Mutating an antibody Fv against an MmcQ/YjbR family protein

The target was an MmcQ/YjbR family DNA-binding protein from an unclassified Mucilaginibacter: MDTVRQIAFSFGDVEETDHFHLRALKANKKIFTTLWQQEQRIMVKLSPTDQSLFHPYDPTIFFPVPNKWGLQGCTFVDLTKVRKDMLRDVIFLAHERAFLKKEK

The starting Fv, numbered sequentially along each chain, was: VH: EVQLVQSGAEVKKPGESLKISCKGSGYTSNAILVHWVRQAPGQRLEWMGSIRIEYGEAAYNQKFKDRFVFSLDTSVSTAYLQISSLKAEDTAVYYCARQGLGSRFYWGQGTTVTVSS VL: DIQMTQSPSSVSASVGDRVTITCSASQGIDQVLNWYQQKPGKAPKLLIYHANRLQSGVPSRFSGSGSGTDFTLTISSLQPEDFATYYCQYYFARYATFGGGTKLEIK

Backbone model:
Amino acid sequence: MDTVRQIAFSFGDVEETDHFHLRALKANKKIFTTLWQQEQRIMVKLSPTDQSLFHPYDPTIFFPVPNKWGLQGCTFVDLTKVRKDMLRDVIFLAHERAFLKKEK
Amino acid sequence: EVQLVQSGAEVKKPGESLKISCKGSGYTSNAILVHWVRQAPGQRLEWMGSIRIEYGEAAYNQKFKDRFVFSLDTSVSTAYLQISSLKAEDTAVYYCARQGLGSRFYWGQGTTVTVSS
Amino acid sequence: DIQMTQSPSSVSASVGDRVTITCSASQGIDQVLNWYQQKPGKAPKLLIYHANRLQSGVPSRFSGSGSGTDFTLTISSLQPEDFATYYCQYYFARYATFGGGTKLEIK
Repeated sequence: MDTVRQIAFSFGDVEETDHFHLRALKANKKIFTTLWQQEQRIMVKLSPTDQSLFHPYDPTIFFPVPNKWGLQGCTFVDLTKVRKDMLRDVIFLAHERAFLKKEK
Repeated sequence: EVQLVQSGAEVKKPGESLKISCKGSGYTSNAILVHWVRQAPGQRLEWMGSIRIEYGEAAYNQKFKDRFVFSLDTSVSTAYLQISSLKAEDTAVYYCARQGLGSRFYWGQGTTVTVSS
Repeated sequence: DIQMTQSPSSVSASVGDRVTITCSASQGIDQVLNWYQQKPGKAPKLLIYHANRLQSGVPSRFSGSGSGTDFTLTISSLQPEDFATYYCQYYFARYATFGGGTKLEIK
């Protein structure tokens, strides 16, 4: 988990907070990652487009949350298998998304 | 065997403009960013900036914030570099590079630009 | 911003030699470093990614090592086709930066 925090904080404007029974990372007042310590995974909030880049790469490492949030781009990342460069990429995309304004 | 195809060489005069295209196949459309890199004759690679494929938002090296514009047409998987008010020092080879996942970069063949009076 | 310092700027070597090229980052970059080979008139070719991972189709005489600030590209037995310019590259978020390059010349 320290590696996840180090990467996330390196992008700037990040704070750690509580989210139910989990710790979470926020940027621009939006949670972009939740820390699943016991499962050794994180959840990252991606667009469906960005999720489609990671899932086919290795679906045992990057897989959708098994509900409607997964359909909207929420993705689990297995920290026991993920390479650090891929972890940095996925955290970057989730962090970037927290600063995007939705188009109406 | 993933290749980016850039538009052909350009010979221009100072004050003119040009637009370089960088087209990817379906394989390279899975990139996150398109980077533009300049190499003047006999010189090092120089990063000019990048554009975010999904959102079209560009980030520029401060040196290249004037006269250089990145753009996208995602319907044809093509990135563009537009250079206005060309100067002799713009003579260089211009590369596009698509950044994929996991530190992977895929390069175009380069576009040679010659600016002379 | 992170600066990449490459050394030496040039090296002369003979076929069969072991060649080592270094790249130093001004701050810790973990293993987020690529190595490229560039021949005249050609685009850079990725050799090593993530500091030490060999790109597909690249001969095994090429290897990379390092983490943090100091990185090394090694060619274990130099071949005639290896005479080229070599660049290290770091990327972060939307940004990238290159080292100054090392020109490897025949002795």

All structures and binding outcomes here were predicted by computer, and none was measured in an experiment.

Mutant 1. Heavy N30S/light Y91W changed an asparagine resting against target Leu53 and a tyrosine grazing target Asp85. Relative to the starting design, the pair was predicted to bind worse and was dropped. Trp91 pressed against Asp85, but the shorter Ser30 hardly reached Leu53, a loss that may have outweighed the new packing.

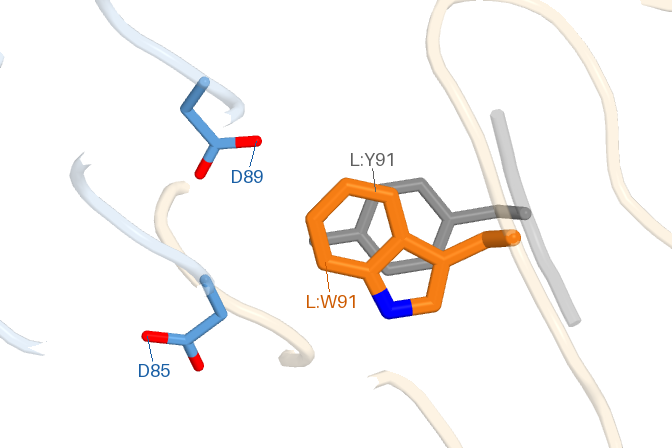
Light Y91W beside target Asp85 and Asp89, with the old side chain gray, the new one orange and target residues blue. The close-ups each come from a single predicted structure, whose polar contacts are dashed; the description keeps to bonds found in a majority of the models.

Mutant 2. Heavy L101K/light V32M replaced a CDR-H3 leucine nestled among target Leu53, Phe54 and Met86, and a valine lying against target Arg88. Against the starting design, this mutant lost heavily on predicted affinity and was discarded. It could not be placed reliably on the target. Burying a charged lysine in a hydrophobic patch was a likely cause, although the methionine may have contributed.

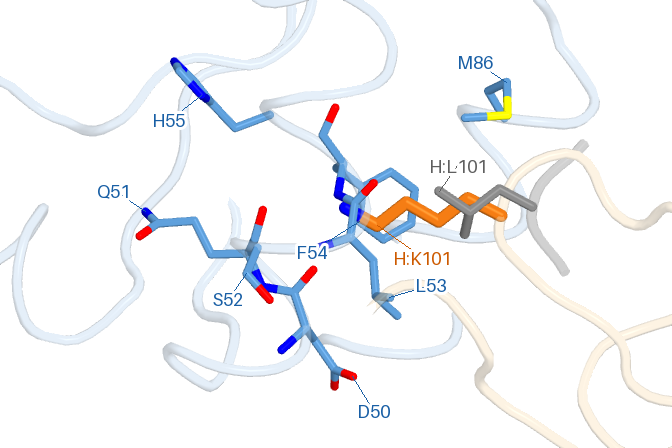
Heavy L101K, overlaid on the earlier pose, near target Leu53, Phe54 and Met86.

Mutant 3. Light Y91W alone enlarged the CDR-L3 tyrosine that skimmed target Asp85. With this mutation, the modelled complex stayed about as strong as before, so the starting design remained. Trp91 leaned on target Asp85 and Asp89, and heavy Ser103 gained a hydrogen bond to Asp85. These extra contacts brought no net benefit, and the tie pointed to heavy N30S as the liability in mutant 1.

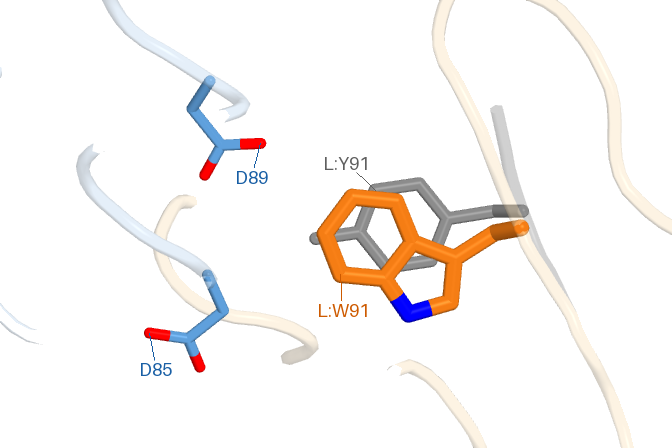
Light Y91W next to target Asp85 and Asp89.

Mutant 4. Heavy E54G/heavy G102R/light R94Y altered three loops. Glu54 had hydrogen-bonded to target Ser47 and touched Thr49, the Gly102 backbone had bonded to target Asp89, and Arg94 had lain on target Phe92 while pairing with Glu96. The mutant was predicted to fall far short of the starting design and was rejected. No dependable binding geometry emerged. Arginine may have been too bulky where the backbone approached the target so closely, but the three effects could not be separated.

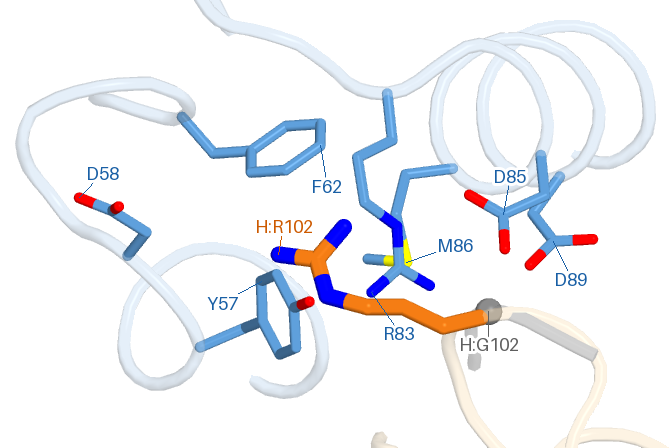
Heavy G102R, superimposed on the earlier pose, among target Tyr57, Asp85, Met86 and Asp89.

Mutant 5. Heavy L101Y/light Y49N exchanged the leucine on target Leu53, Phe54 and Met86, and a framework tyrosine brushing target Arg83 and Asp85. Introduced together, the mutations lowered the computed affinity and were not kept. Tyr101 retained the leucine's partners and added target Tyr57, Asn49 remained peripheral, and light His50 gained a hydrogen bond to Asp85. The contacts did not explain the decline; perhaps the ring crowded the patch, or Tyr49 had supported nearby loops.

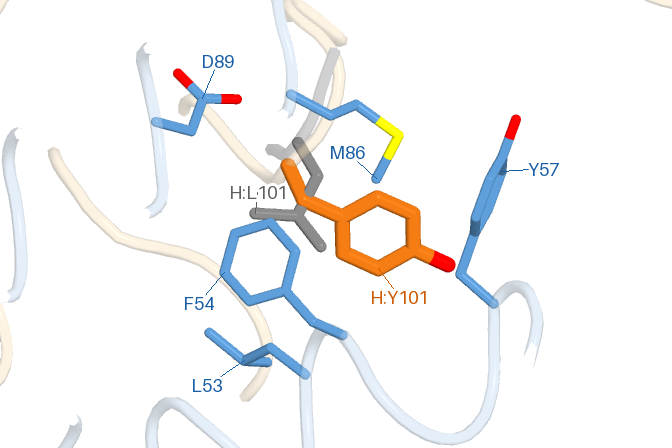
Heavy L101Y with target Leu53, Phe54, Tyr57 and Met86.

Mutant 6. Heavy G102Y/light D30P replaced the glycine bonded to target Asp89 and an aspartate forming salt bridges with target Lys84 and Arg88. Modelling placed the pair far below the starting design, which was retained. The mutant's position on the target was uncertain. Proline could not supply those salt bridges, and a large side chain at heavy 102 was again a plausible obstacle.

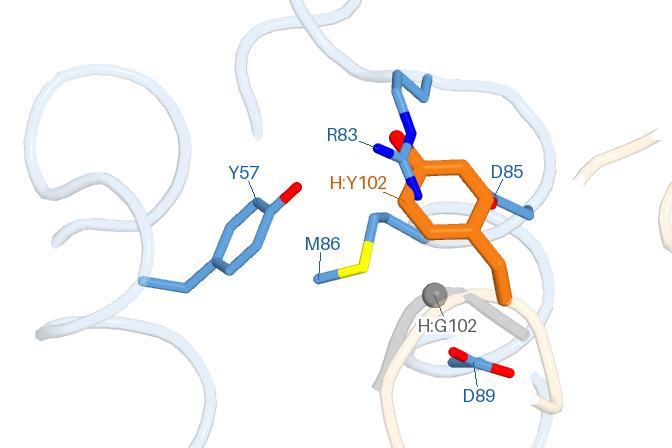
Heavy G102Y, overlaid on the earlier pose, near target Tyr57, Met86 and Asp89.

Mutant 7. Light Y91F removed the hydroxyl from the tyrosine that just reached target Asp85. Relative to the starting design, it was predicted to bind better and became the best design so far. Phe91 made no lasting contact with the target, so direct contacts did not account for the gain. Smaller and less polar than tyrosine or tryptophan, it may have fitted more comfortably behind the binding loops.

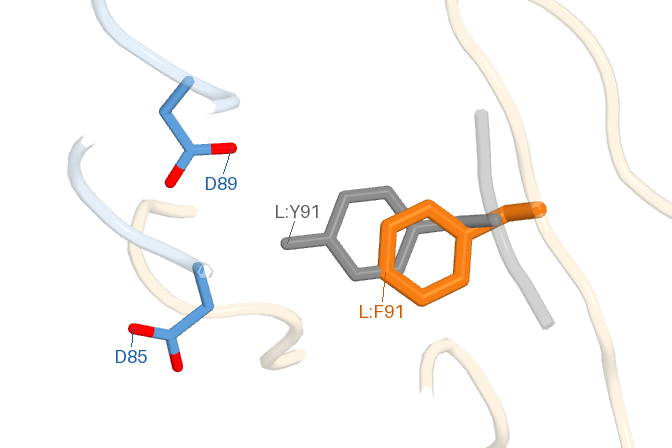
Light Y91F near target Asp85 and Asp89.

Mutant 8. Heavy L33F enlarged a CDR-H1 leucine that had no persistent target partner. Against the best design so far, the mutant lost on predicted affinity, and leucine stayed. Phe33 did reach target Phe92, but accommodating its ring may have disturbed neighbouring residues by more than that contact was worth.

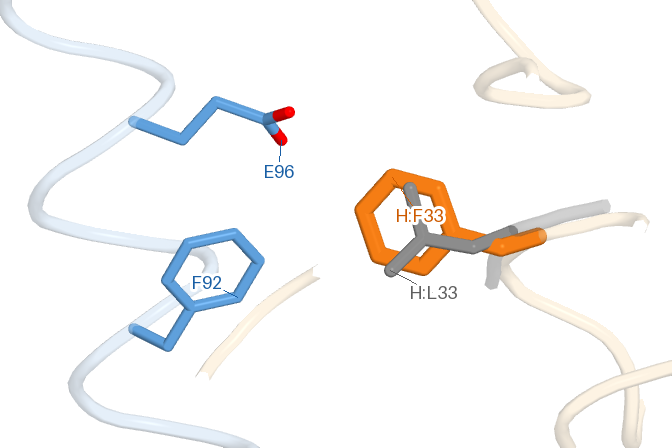
Heavy L33F beside target Phe92 and Glu96.

Mutant 9. Heavy R52P/light R94H removed two arginines, the first salt-bridged to target Asp50 and Glu96, the second to Glu96. Owing to these mutations, the modelled complex weakened sharply, and both were abandoned. No trustworthy arrangement of the partners was found. The target's acidic residues had probably lost needed counter-charges, and proline may also have distorted CDR-H2.

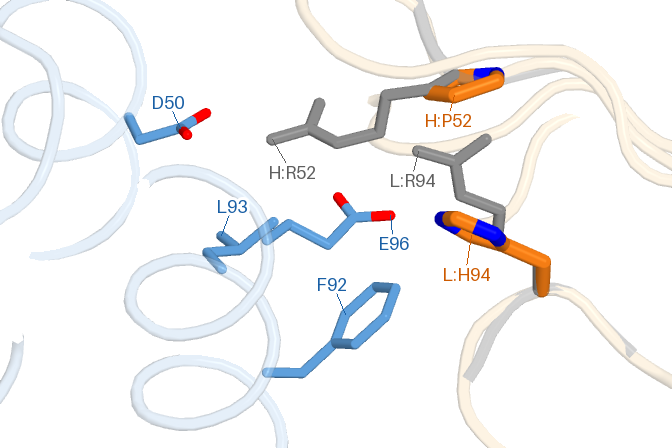
Heavy R52P/light R94H, superimposed on the earlier pose, with target Asp50, Phe92 and Glu96.

Mutant 10. Heavy E54G/light R53Y changed two residues with mixed surroundings. Glu54 had contacted target Ser47 and Thr49 but sat near the similarly negative Asp50, while Arg53 had paired with target Asp85 but lain against the positive Arg83. The mutant roughly matched the best design so far in predicted binding and was not adopted. Neither new residue held a target contact, though heavy Tyr55 now touched target Glu103. Relief from charge repulsion may have balanced the lost bonds.

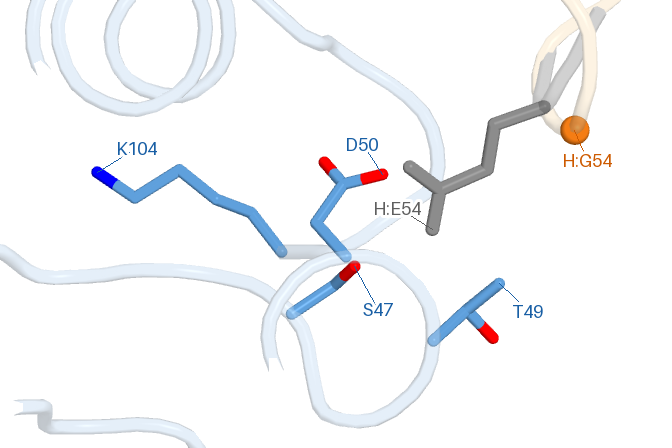
Heavy E54G near target Ser47, Thr49 and Asp50.

Mutant 11. Heavy Y55L/heavy L101I/light F92H changed a tyrosine on target Leu100, the leucine on target Leu53, Phe54, Met86 and Asp89, and a phenylalanine on target Ser10 and Phe11. Introduced into the binder, the trio improved the computed affinity and was carried forward. Leu55 and Ile101 kept the hydrophobic partners, although Ile101 no longer touched Asp89. His92 preserved the ring packing and added a hydrogen bond to the Ser10 backbone, while heavy Ile32 gained contact with target Asp89 and Phe92. The new bond plausibly helped, but no mutation was tested alone.

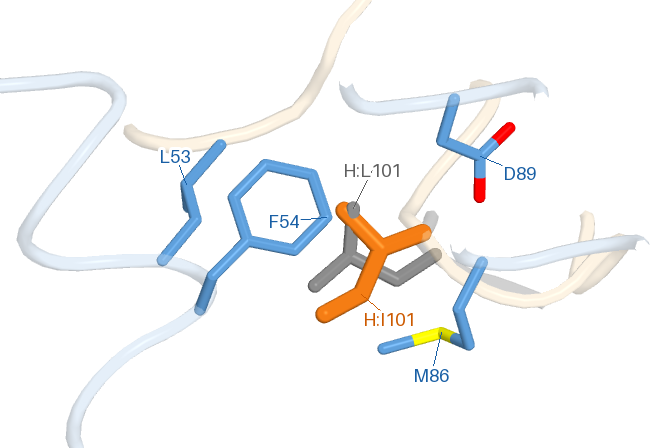
Heavy L101I among target Leu53, Phe54, Met86 and Asp89.

Mutant 12. Heavy N30W/L55N/I101V replaced the asparagine on target Leu53, the leucine on target Leu100 and the isoleucine on target Leu53, Phe54 and Met86. Prediction put this mutant far below the best design so far, and it was set aside. Its contacts were too uncertain to read. A polar residue at 55 and a shorter one at 101 could both have eroded hydrophobic packing, while tryptophan may not have fitted at 30.

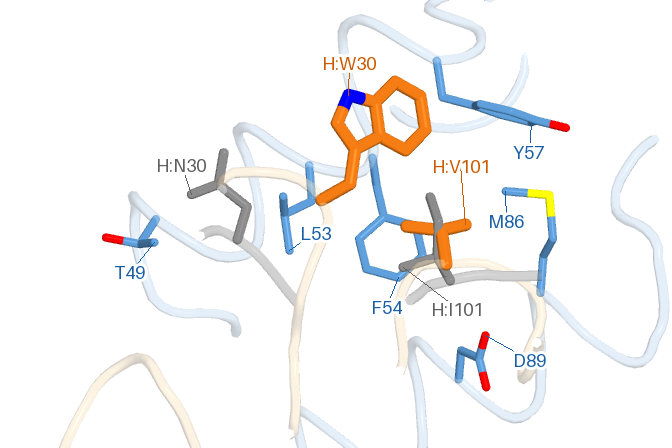
Heavy N30W/I101V with target Thr49, Leu53, Phe54 and Met86.

Mutant 13. Light R53P/R94Y replaced the arginine that paired with target Asp85 beside Arg83, and the arginine that paired with target Glu96. Relative to the best design so far, the mutant was expected to bind better, and both mutations were kept. Pro53 had no stable target contact, whereas Tyr94 lay against target Phe92 and Glu96 and hydrogen-bonded to the latter. Heavy Arg52 gained packing on Glu96, and heavy Ile32 lost its contact with target Phe92. Aromatic packing and reduced repulsion may together have repaid the lost salt bridges. With R94Y and E54G now each tolerated in other combinations, heavy G102R became the main suspect in mutant 4.

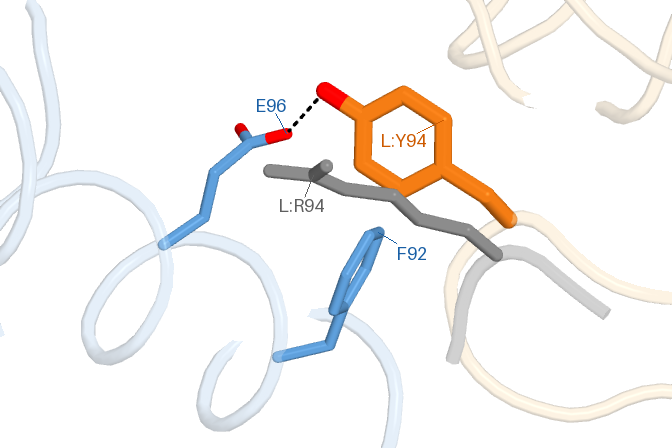
Light R94Y beside target Phe92 and Glu96.

Mutant 14. Heavy L55V shortened a CDR-H2 leucine that by then spanned target Glu96 and Leu100. Against the best design so far, it lost by a wide margin on modelled affinity and was rejected. Val55 still touched Leu100 but no longer Glu96. Reach seemed to matter here, although that lost contact hardly explained so large a drop.

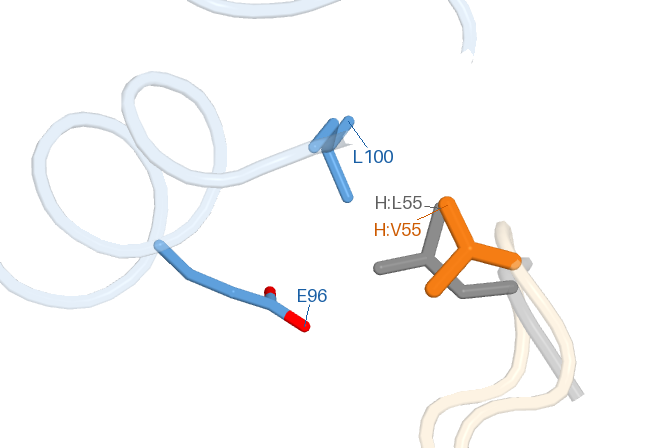
Heavy L55V next to target Glu96 and Leu100.

Mutant 15. Heavy S103G removed the side chain of a CDR-H3 serine hydrogen-bonded to target Asp85. With this mutation, the predicted complex weakened, so serine was retained. Gly103 lacked the bond and only brushed target Asp89. The missing bond, perhaps along with a more flexible loop, was the likely cost.

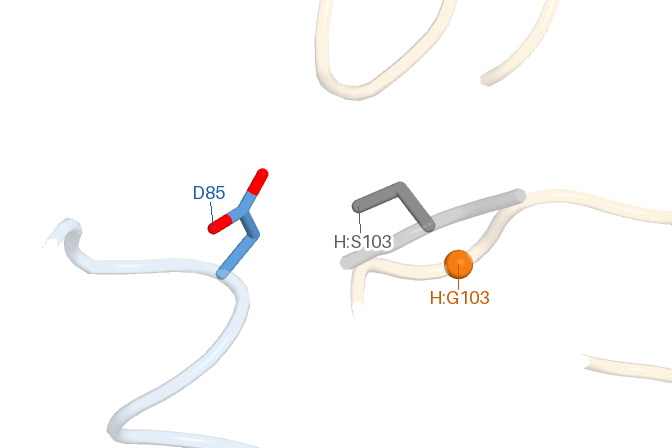
Heavy S103G beside target Asp85.

The best design overall was mutant 13, carrying heavy Y55L/L101I and light R53P/Y91F/F92H/R94Y. It had a confidently modelled interface and was predicted to bind far better than the start.

Its sequence was: VH: EVQLVQSGAEVKKPGESLKISCKGSGYTSNAILVHWVRQAPGQRLEWMGSIRIELGEAAYNQKFKDRFVFSLDTSVSTAYLQISSLKAEDTAVYYCARQGIGSRFYWGQGTTVTVSS VL: DIQMTQSPSSVSASVGDRVTITCSASQGIDQVLNWYQQKPGKAPKLLIYHANPLQSGVPSRFSGSGSGTDFTLTISSLQPEDFATYYCQYFHAYYATFGGGTKLEIK

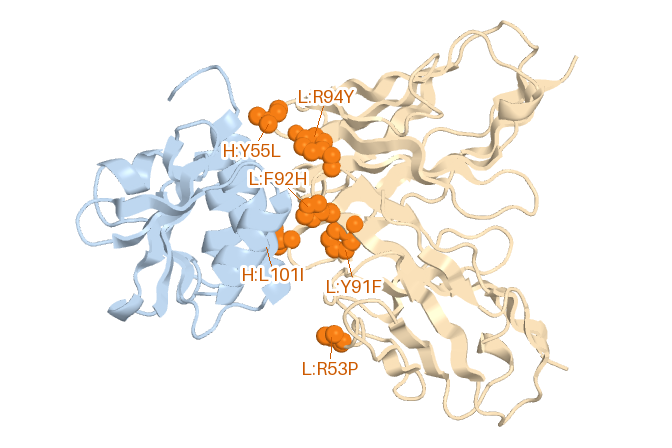
The whole final complex, with the target pale blue, the binder pale orange and side chains that differ from the start as orange spheres.

The predictions favored a binder with medium-sized aliphatic side chains on the target's hydrophobic patches: heavy Ile101 on target Leu53, Phe54, Tyr57 and Met86, and heavy Leu55 on target Leu100. They favored keeping heavy Gly102 and Ser103, which hydrogen-bonded to target Asp89 and Asp85, respectively. They also supported complementary charges, with heavy Arg52 facing target Asp50 and Glu96, and light Asp30 facing target Lys84 and Arg88. In CDR-L3 they preferred phenylalanine at light 91, along with rings that could both pack and hydrogen-bond: light His92 at target Ser10 and Phe11, and light Tyr94 at target Phe92 and Glu96.

Single mutations argued against valine at heavy 55, phenylalanine at heavy 33 and glycine at heavy 103. Less certainly, because the mutations came in combinations, the predictions disfavored bulk at heavy 102, lysine or tyrosine at heavy 101, and replacing heavy Asn30. Overall, they favored side chains matched to their site in size and polarity over those that simply touched more of the target.